Mutations in a minibinder against a bacterial phosphatidylethanolamine-binding protein

The target is a bacterial phosphatidylethanolamine-binding protein with the sequence: MLNRTSIHPEHAMELRSPAFEPGGAVPQRHTGDGADASVPLSWSDAPAGTAEFALIVDDPDAPTDEPWVHWVVYGLPEDTRELPEGIPRGESPAPLRGAFQGVNSFSDDRIGYRGPAPPRGHGPHHYRFTLYALRRRLDLPPGVTKEELVDAMNGLVLDTARLTGVYER

The starting binder is: QTAEEIEKGLAILREELAPLMKAKGYSEKDLDLFIEAMREVRLAKAAGKKKELPPEKKKLYKKVIKEFPDVLF

Backbone model:
């Protein structure tokens, strides 16, 4: 008798950035100390049956009850394998080709990417880029929170991939 | 992160926040309370714990965090 864990696909999906090595420093151009441009990303080995990708970028080292959210993306078509750097803020900018951005945790420019801006002298913060492969397309408006996205993905995640970048001031 | 490292970081943060908070109408007492709250939160986090701040300190903490996220995250 096969159990579902013995036949599930390997967690083979891999998320990378041409801008930094896994665990390496996020370049200043992608932070609040530079252009604050979104990090370029590419991924491979998404599972068969993927209908949509979603991405959450957050900082668990933030001095807050919950991780500080830097970027929320969803609605990425199943044939998507990369995001260019410098995706404009806003609900559905042209480079996302119909996909949506949600809200980050900042006070201004809340829809889209806001880069690392950790407190000076407090040590490195670890920024987690988490990609989700979903078995069905979500039915969400633009501008949702991380919590709303996570709730909508419940029971739909085929695989995840994580890339971590570090930054300190 | 050691307590000594946390104190060094708080001194730097205080120096950076002081003019920003003053420009927005916060008092020196507000700055003192915020730095104290950050110390408590960071020390607890370094120990693998959560710190529950008293209501008044928590209110100030959340307000300052929302006002100056570009130096905190």
């Amino acid at each position: 008798m096969l159990n579902r864990t013995s036949i599930h696909p390997e967690h083979a999906m891999e998320l990378r950035s041409p801008a930094f090595e896994p665990g390496g420093a996020v370049p200043q151009r992608h932070t609040g100390d530079g252009a604050d441009a979104s990090v370029p990303l590419s991924w491979s080995d998404a599972p068969a049956g993927t209908a949509e990708f979603a991405l959450i970028v957050d900082d668990p080292d933030a001095p807050t009850d919950e991780p500080w959210v830097h970027w929320v993306v969803y609605g990425l078509p199943e044939d998507t394998r990369e995001l260019p750097e410098g995706i404009p803020r806003g609900e559905s900018p042209a480079p996302l080709r119909g996909a949506f951005q949600g809200v980050n945790s900042f006070s201004d420019d809340r829809i889209g990417y806001r880069g690392p801006a950790p407190p000076r002298g407090h040590g490195p913060h670890h920024y987690r880029f988490t990609l989700y492969a979903l078995r069905r397309r979500l039915d969400l408006p633009p501008g949702v929170t991380k919590e709303e996205l996570v709730d909508a993905m419940n029971g739909l995640v085929l695989d995840t991939a994580r890339l971590t970048g570090v930054y300190e001031r | 992160q050691t307590a000594e490292e946390i104190e060094k970081g708080l001194a730097i943060l205080r120096e950076e926040l002081a003019p920003l908070m003053k420009a927005k109408g916060y008092s020196e007492k507000d700055l003192d309370l915020f730095i104290e709250a950050m110390r408590e939160v960071r020390l607890a986090k370094a120990a693998g714990k959560k710190k529950e701040l008293p209501p008044e300190k928590k209110k100030l903490y959340k307000k300052v965090i929302k006002e100056f996220p570009d130096v905190l995250f």

All structures and changes in binding described here are computed rather than measured.

Predicted binding with E28→Q holds. Neither side chain makes a steady target contact from this spot in helix 2, so the charge appears dispensable. The starting binder remains the parent sequence.

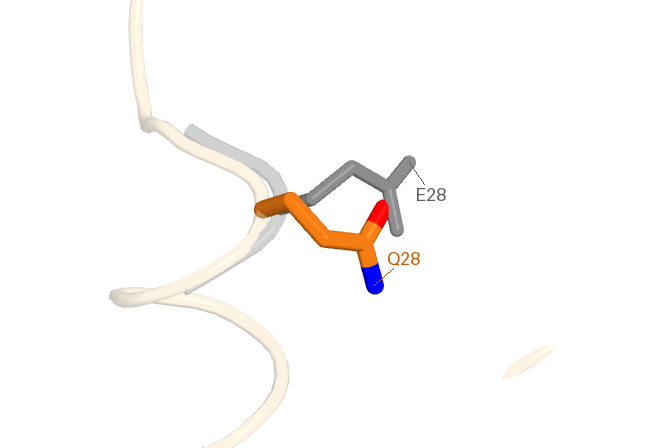
E28→Q has no target residue nearby; close-ups show old side chains in gray, new ones in orange and target residues in blue. Each close-up shows one of several predicted models, with close polar atoms joined by dashes; the description keeps to bonds found in a majority of the models.

Carrying V41→T, the binder is predicted to bind like the parent sequence. This helix 2 residue rests against target P63, and the similarly shaped threonine keeps that contact despite its hydroxyl. V41 stays.

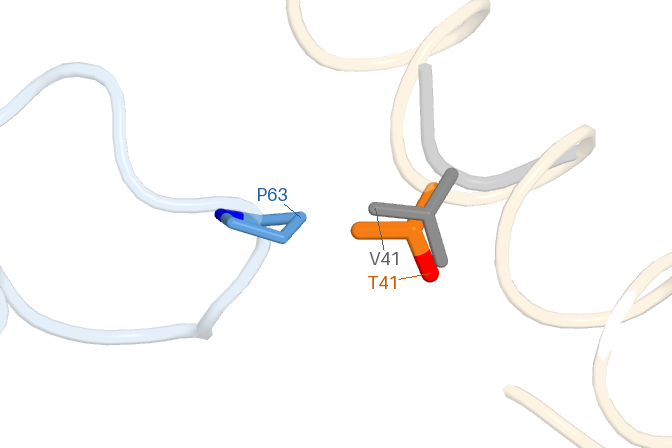
V41→T beside target P63.

F73→E likely disfavors complex formation strongly, and the candidate has no reliable modelled pose. The C-terminal F73 lies against target A62, P63, T64, W68 and F106, while its backbone hydrogen-bonds to target H70, A117 and Y127. A charged side chain is probably costly in this largely nonpolar pocket. F73 stays.

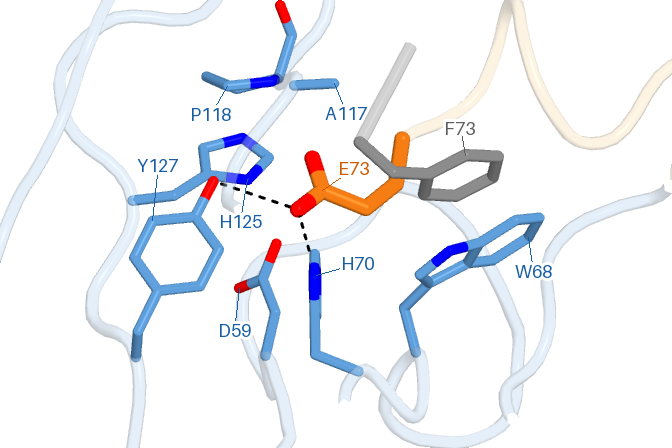
F73→E with target D59, W68, H70 and Y127.

The F73→Q variant shows essentially unchanged predicted binding. Glutamine still touches target W68 and F106 and keeps the backbone bonds to A117 and Y127. Binder K66 gains contact with target W68, while binder Q1, V41 and K45 each lose an interaction. The tolerance of this neutral counterpart suggests that glutamate's charge is the problem. The parent sequence is unchanged.

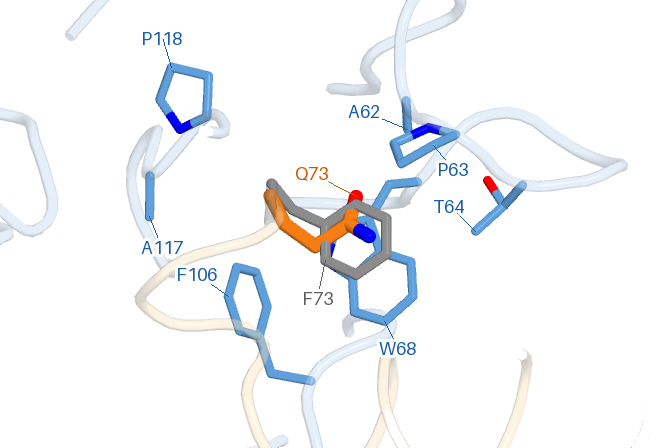
F73→Q with target P63, W68, F106 and A117.

Predicted binding with I12→T and V71→W worsens. In helix 1, threonine lies against target R120 as isoleucine does. In the C-terminal loop, tryptophan, like valine, only grazes target A117, P118, P119 and R169. These contacts do not explain the decline, and neither mutation is kept.

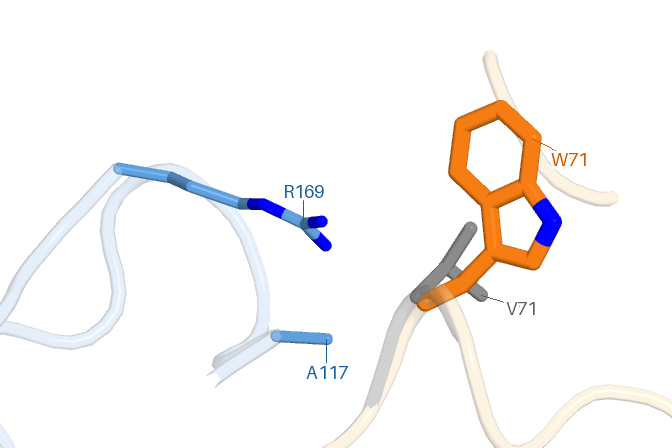
V71→W near target A117 and R169.

Carrying G9→L and E16→M, the binder is predicted to bind far worse than the parent sequence, with no dependable pose. In helix 1, the G9 backbone hydrogen-bonds to target H122, and E16 forms a salt bridge with target R120. Leucine may crowd that close approach, and methionine cannot form the bridge, but their effects are not separated. Both are dropped.

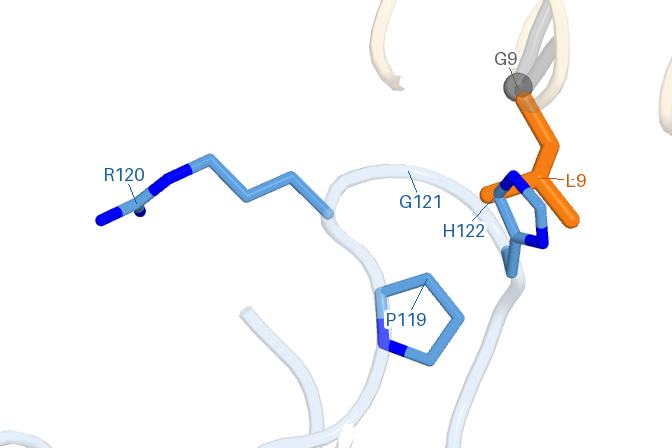
G9→L, laid onto the parent sequence's pose, with target P119, R120, G121 and H122.

F73→I likely favors complex formation. Isoleucine keeps the contacts with target W68 and F106 and the backbone bonds to A117 and Y127. Binder I65 and K66 gain contacts with target T64 and W68, respectively, although binder K45 loses its contact with target D61. A smaller nonpolar residue may let helix 3 settle closer. This candidate becomes the parent sequence.

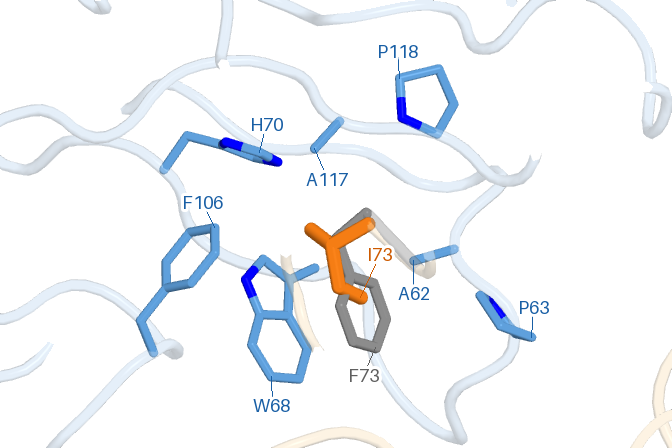
F73→I with target W68, H70, F106 and A117.

The V41→H variant shows about the same predicted binding. Histidine also rests on target P63. Binder K45 trades its hydrogen bonds to the target P60 and A62 backbone for a salt bridge with D61, and the binder I73 backbone gains a bond to target H125. The gains and losses apparently balance, and V41 stays.

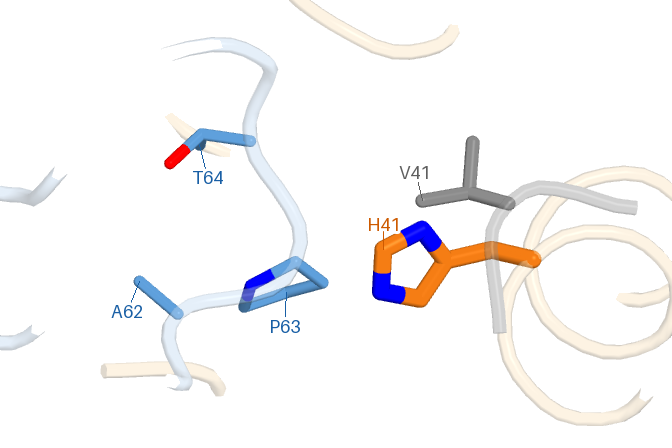
V41→H with target A62, P63 and T64.

Predicted binding with V41→H and V71→Y improves. The changes seen with H41 alone recur, and binder I73 now also packs against target H70. Since H41 alone is neutral, the gain points to Y71, possibly in combination with it. Tyrosine only brushes target A117 to P119 and R169, so it may act indirectly by positioning the tail. Both mutations enter the parent sequence.

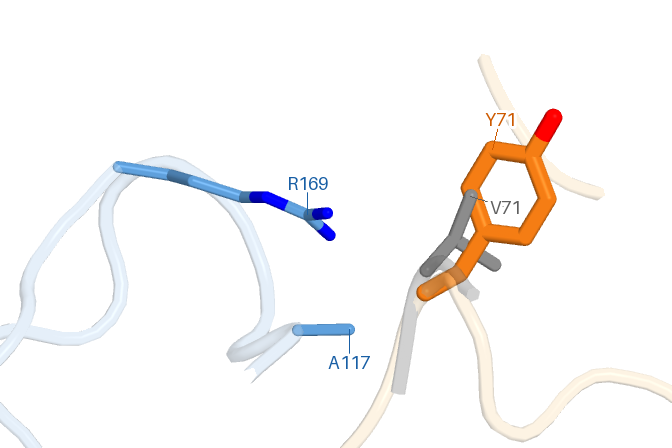
V71→Y near target A117 and R169.

Carrying E7→K, the binder is expected to bind like the parent sequence. Neither residue steadily contacts the target from this helix 1 position, which probably explains why charge reversal is tolerated. E7 stays.

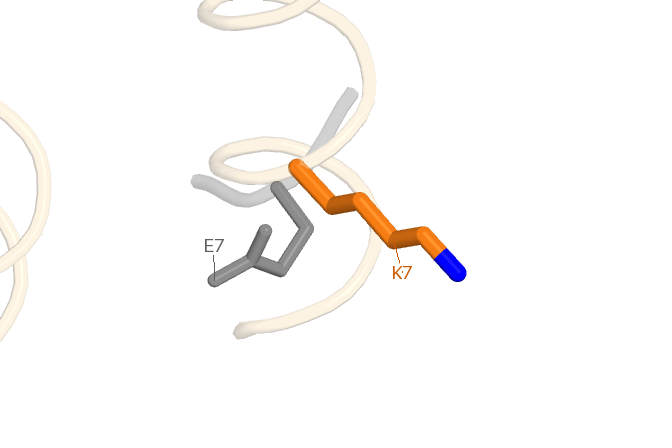
E7→K, with no target residue close enough to draw.

K58→R likely leaves complex formation unaffected. K58, in helix 3, forms a salt bridge with target D65, whereas arginine makes no lasting contact. The bridge therefore appears to contribute little. The mutation is not kept.

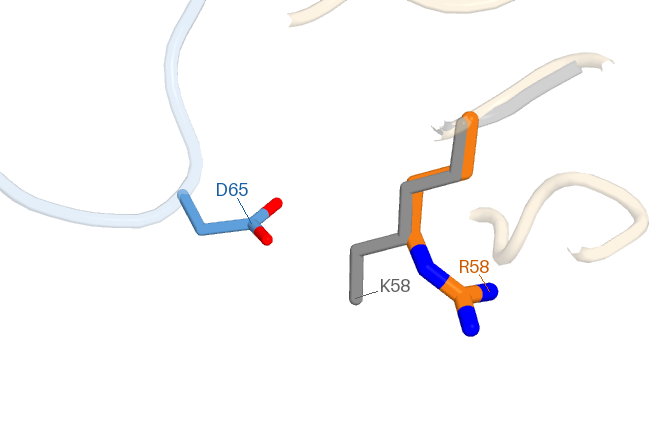
K58→R near target D65.

The variant with K66→R and I73→P shows far poorer predicted binding. In helix 3, R66 keeps the backbone bond to target S107 but loses lysine's contact with W68 and its bond to the S105 backbone. P73 touches only target W68, losing the H70 contact and the bonds to A117, H125 and Y127. Binder G9 and L72 also lose backbone bonds. Proline's rigid ring and missing amide hydrogen plausibly disrupt the tail, although R66 may contribute. Both are dropped.

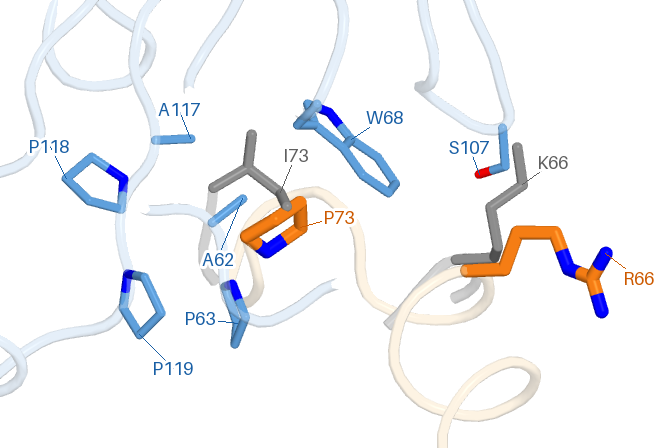
K66→R and I73→P with target W68, S107, A117 and P118.

Predicted binding with K66→P worsens sharply. Proline only skims target W68 and S107, and the bonds to S105 and S107 disappear. Binder G9 and R42 also lose hydrogen bonds to target H122, as does binder Y61 to target P63. Such distant losses suggest that proline distorts helix 3 and shifts the binder. K66 stays.

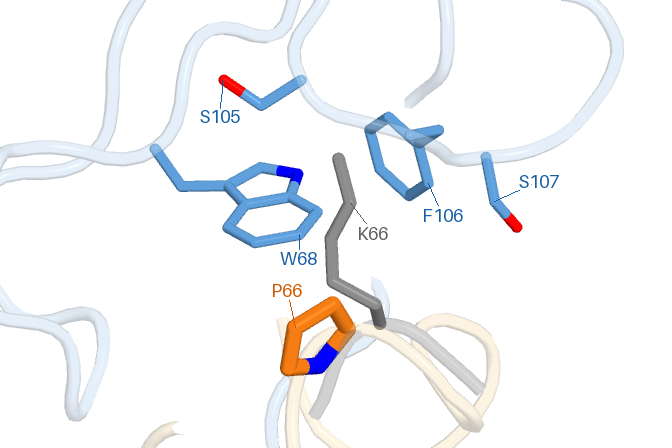
K66→P with target W68, S105, F106 and S107.

Carrying I73→Q, the binder is predicted to bind far worse than the parent sequence. Glutamine touches target W68 and F106, and its backbone bonds to H70, A117 and Y127, but the H125 bond is lost. Binder L72 gains contact with target P119, while binder I65 leaves target P63 and T64. Glutamine matches phenylalanine in the starting binder, so this drop probably reflects losing the fit achieved with isoleucine. I73 stays.

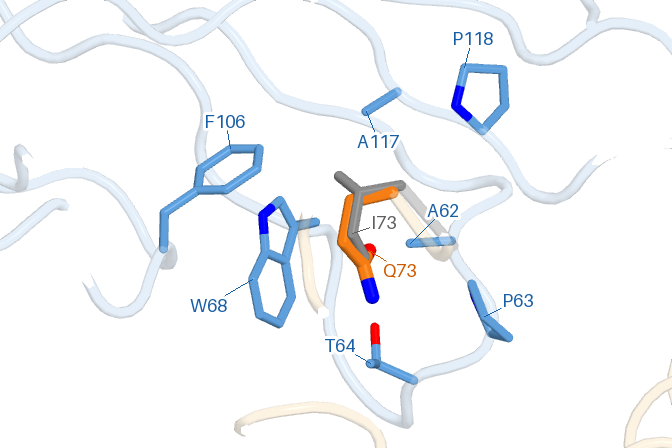
I73→Q with target P63, T64, W68 and F106.

L10→F likely favors complex formation. Leucine in helix 1 hardly reaches target H122, whereas the larger aromatic ring packs against it, a plausible source of the gain. Binder Q1 and K45 gain hydrogen bonds to the backbone of target G121 and P60, respectively. Binder R42 stops packing on target H122, and binder K58 loses its bridge to target D65. This candidate becomes the parent sequence.

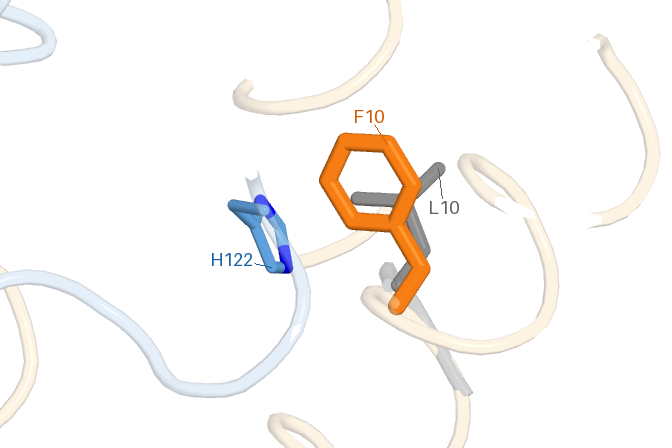
L10→F beside target H122.

The variant with L72→D and I73→L shows far poorer predicted binding and no reliable pose. In the parent sequence, both tail residues form backbone bonds with target A117, and I73 packs against target W68 and H70. Aspartate adds charge beside this pocket and leucine changes the shape within it, so either could be responsible. Neither is kept.

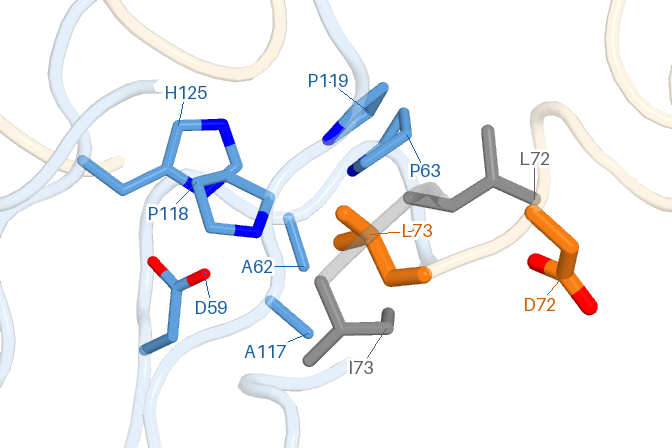
L72→D and I73→L with target D59, A117, P118 and H125.

The best design carries L10→F, V41→H, V71→Y and F73→I. It has a confidently modelled interface and is predicted to bind far better than the starting binder. Its sequence is: QTAEEIEKGFAILREELAPLMKAKGYSEKDLDLFIEAMREHRLAKAAGKKKELPPEKKKLYKKVIKEFPDYLI

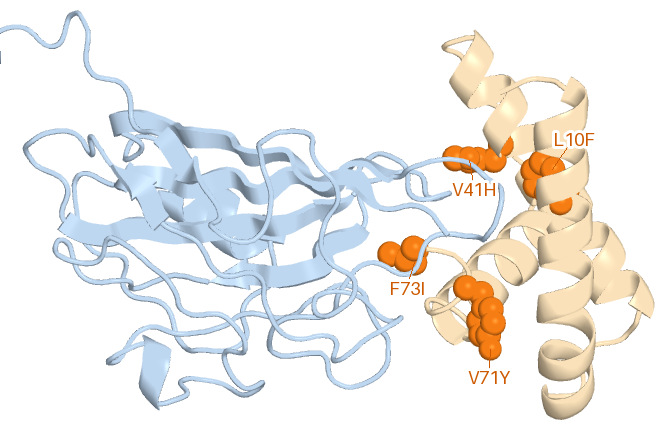
The final complex, with the target in pale blue, the binder in pale orange and the mutated side chains as orange spheres.

Against this target, the predictions favor a C-terminal tail that bonds through its backbone to target A117, H125 and Y127, with isoleucine at binder position 73 against target W68 and H70. Tyrosine is favored at binder position 71, at least alongside H41, and binder D70 pairs with target R114. In helix 1, the preferred arrangement places aromatic F10 and small G9 at target H122, with acidic E16 at target R120, although G9 and E16 are tested only together. Binder M38, H41, Y61 and I65 cover target P63, and position 41 accepts valine, threonine or histidine. Binder R42, K45 and K66 supply hydrogen bonds to the target's backbone, while positions 7, 28 and 58 tolerate the mutations tried.

The predictions disfavor proline at binder position 66, glutamate at 73, and glutamine in place of I73. The pairs G9→L with E16→M, I12→T with V71→W, K66→R with I73→P, and L72→D with I73→L are also disfavored, although the responsible mutation in each is unresolved.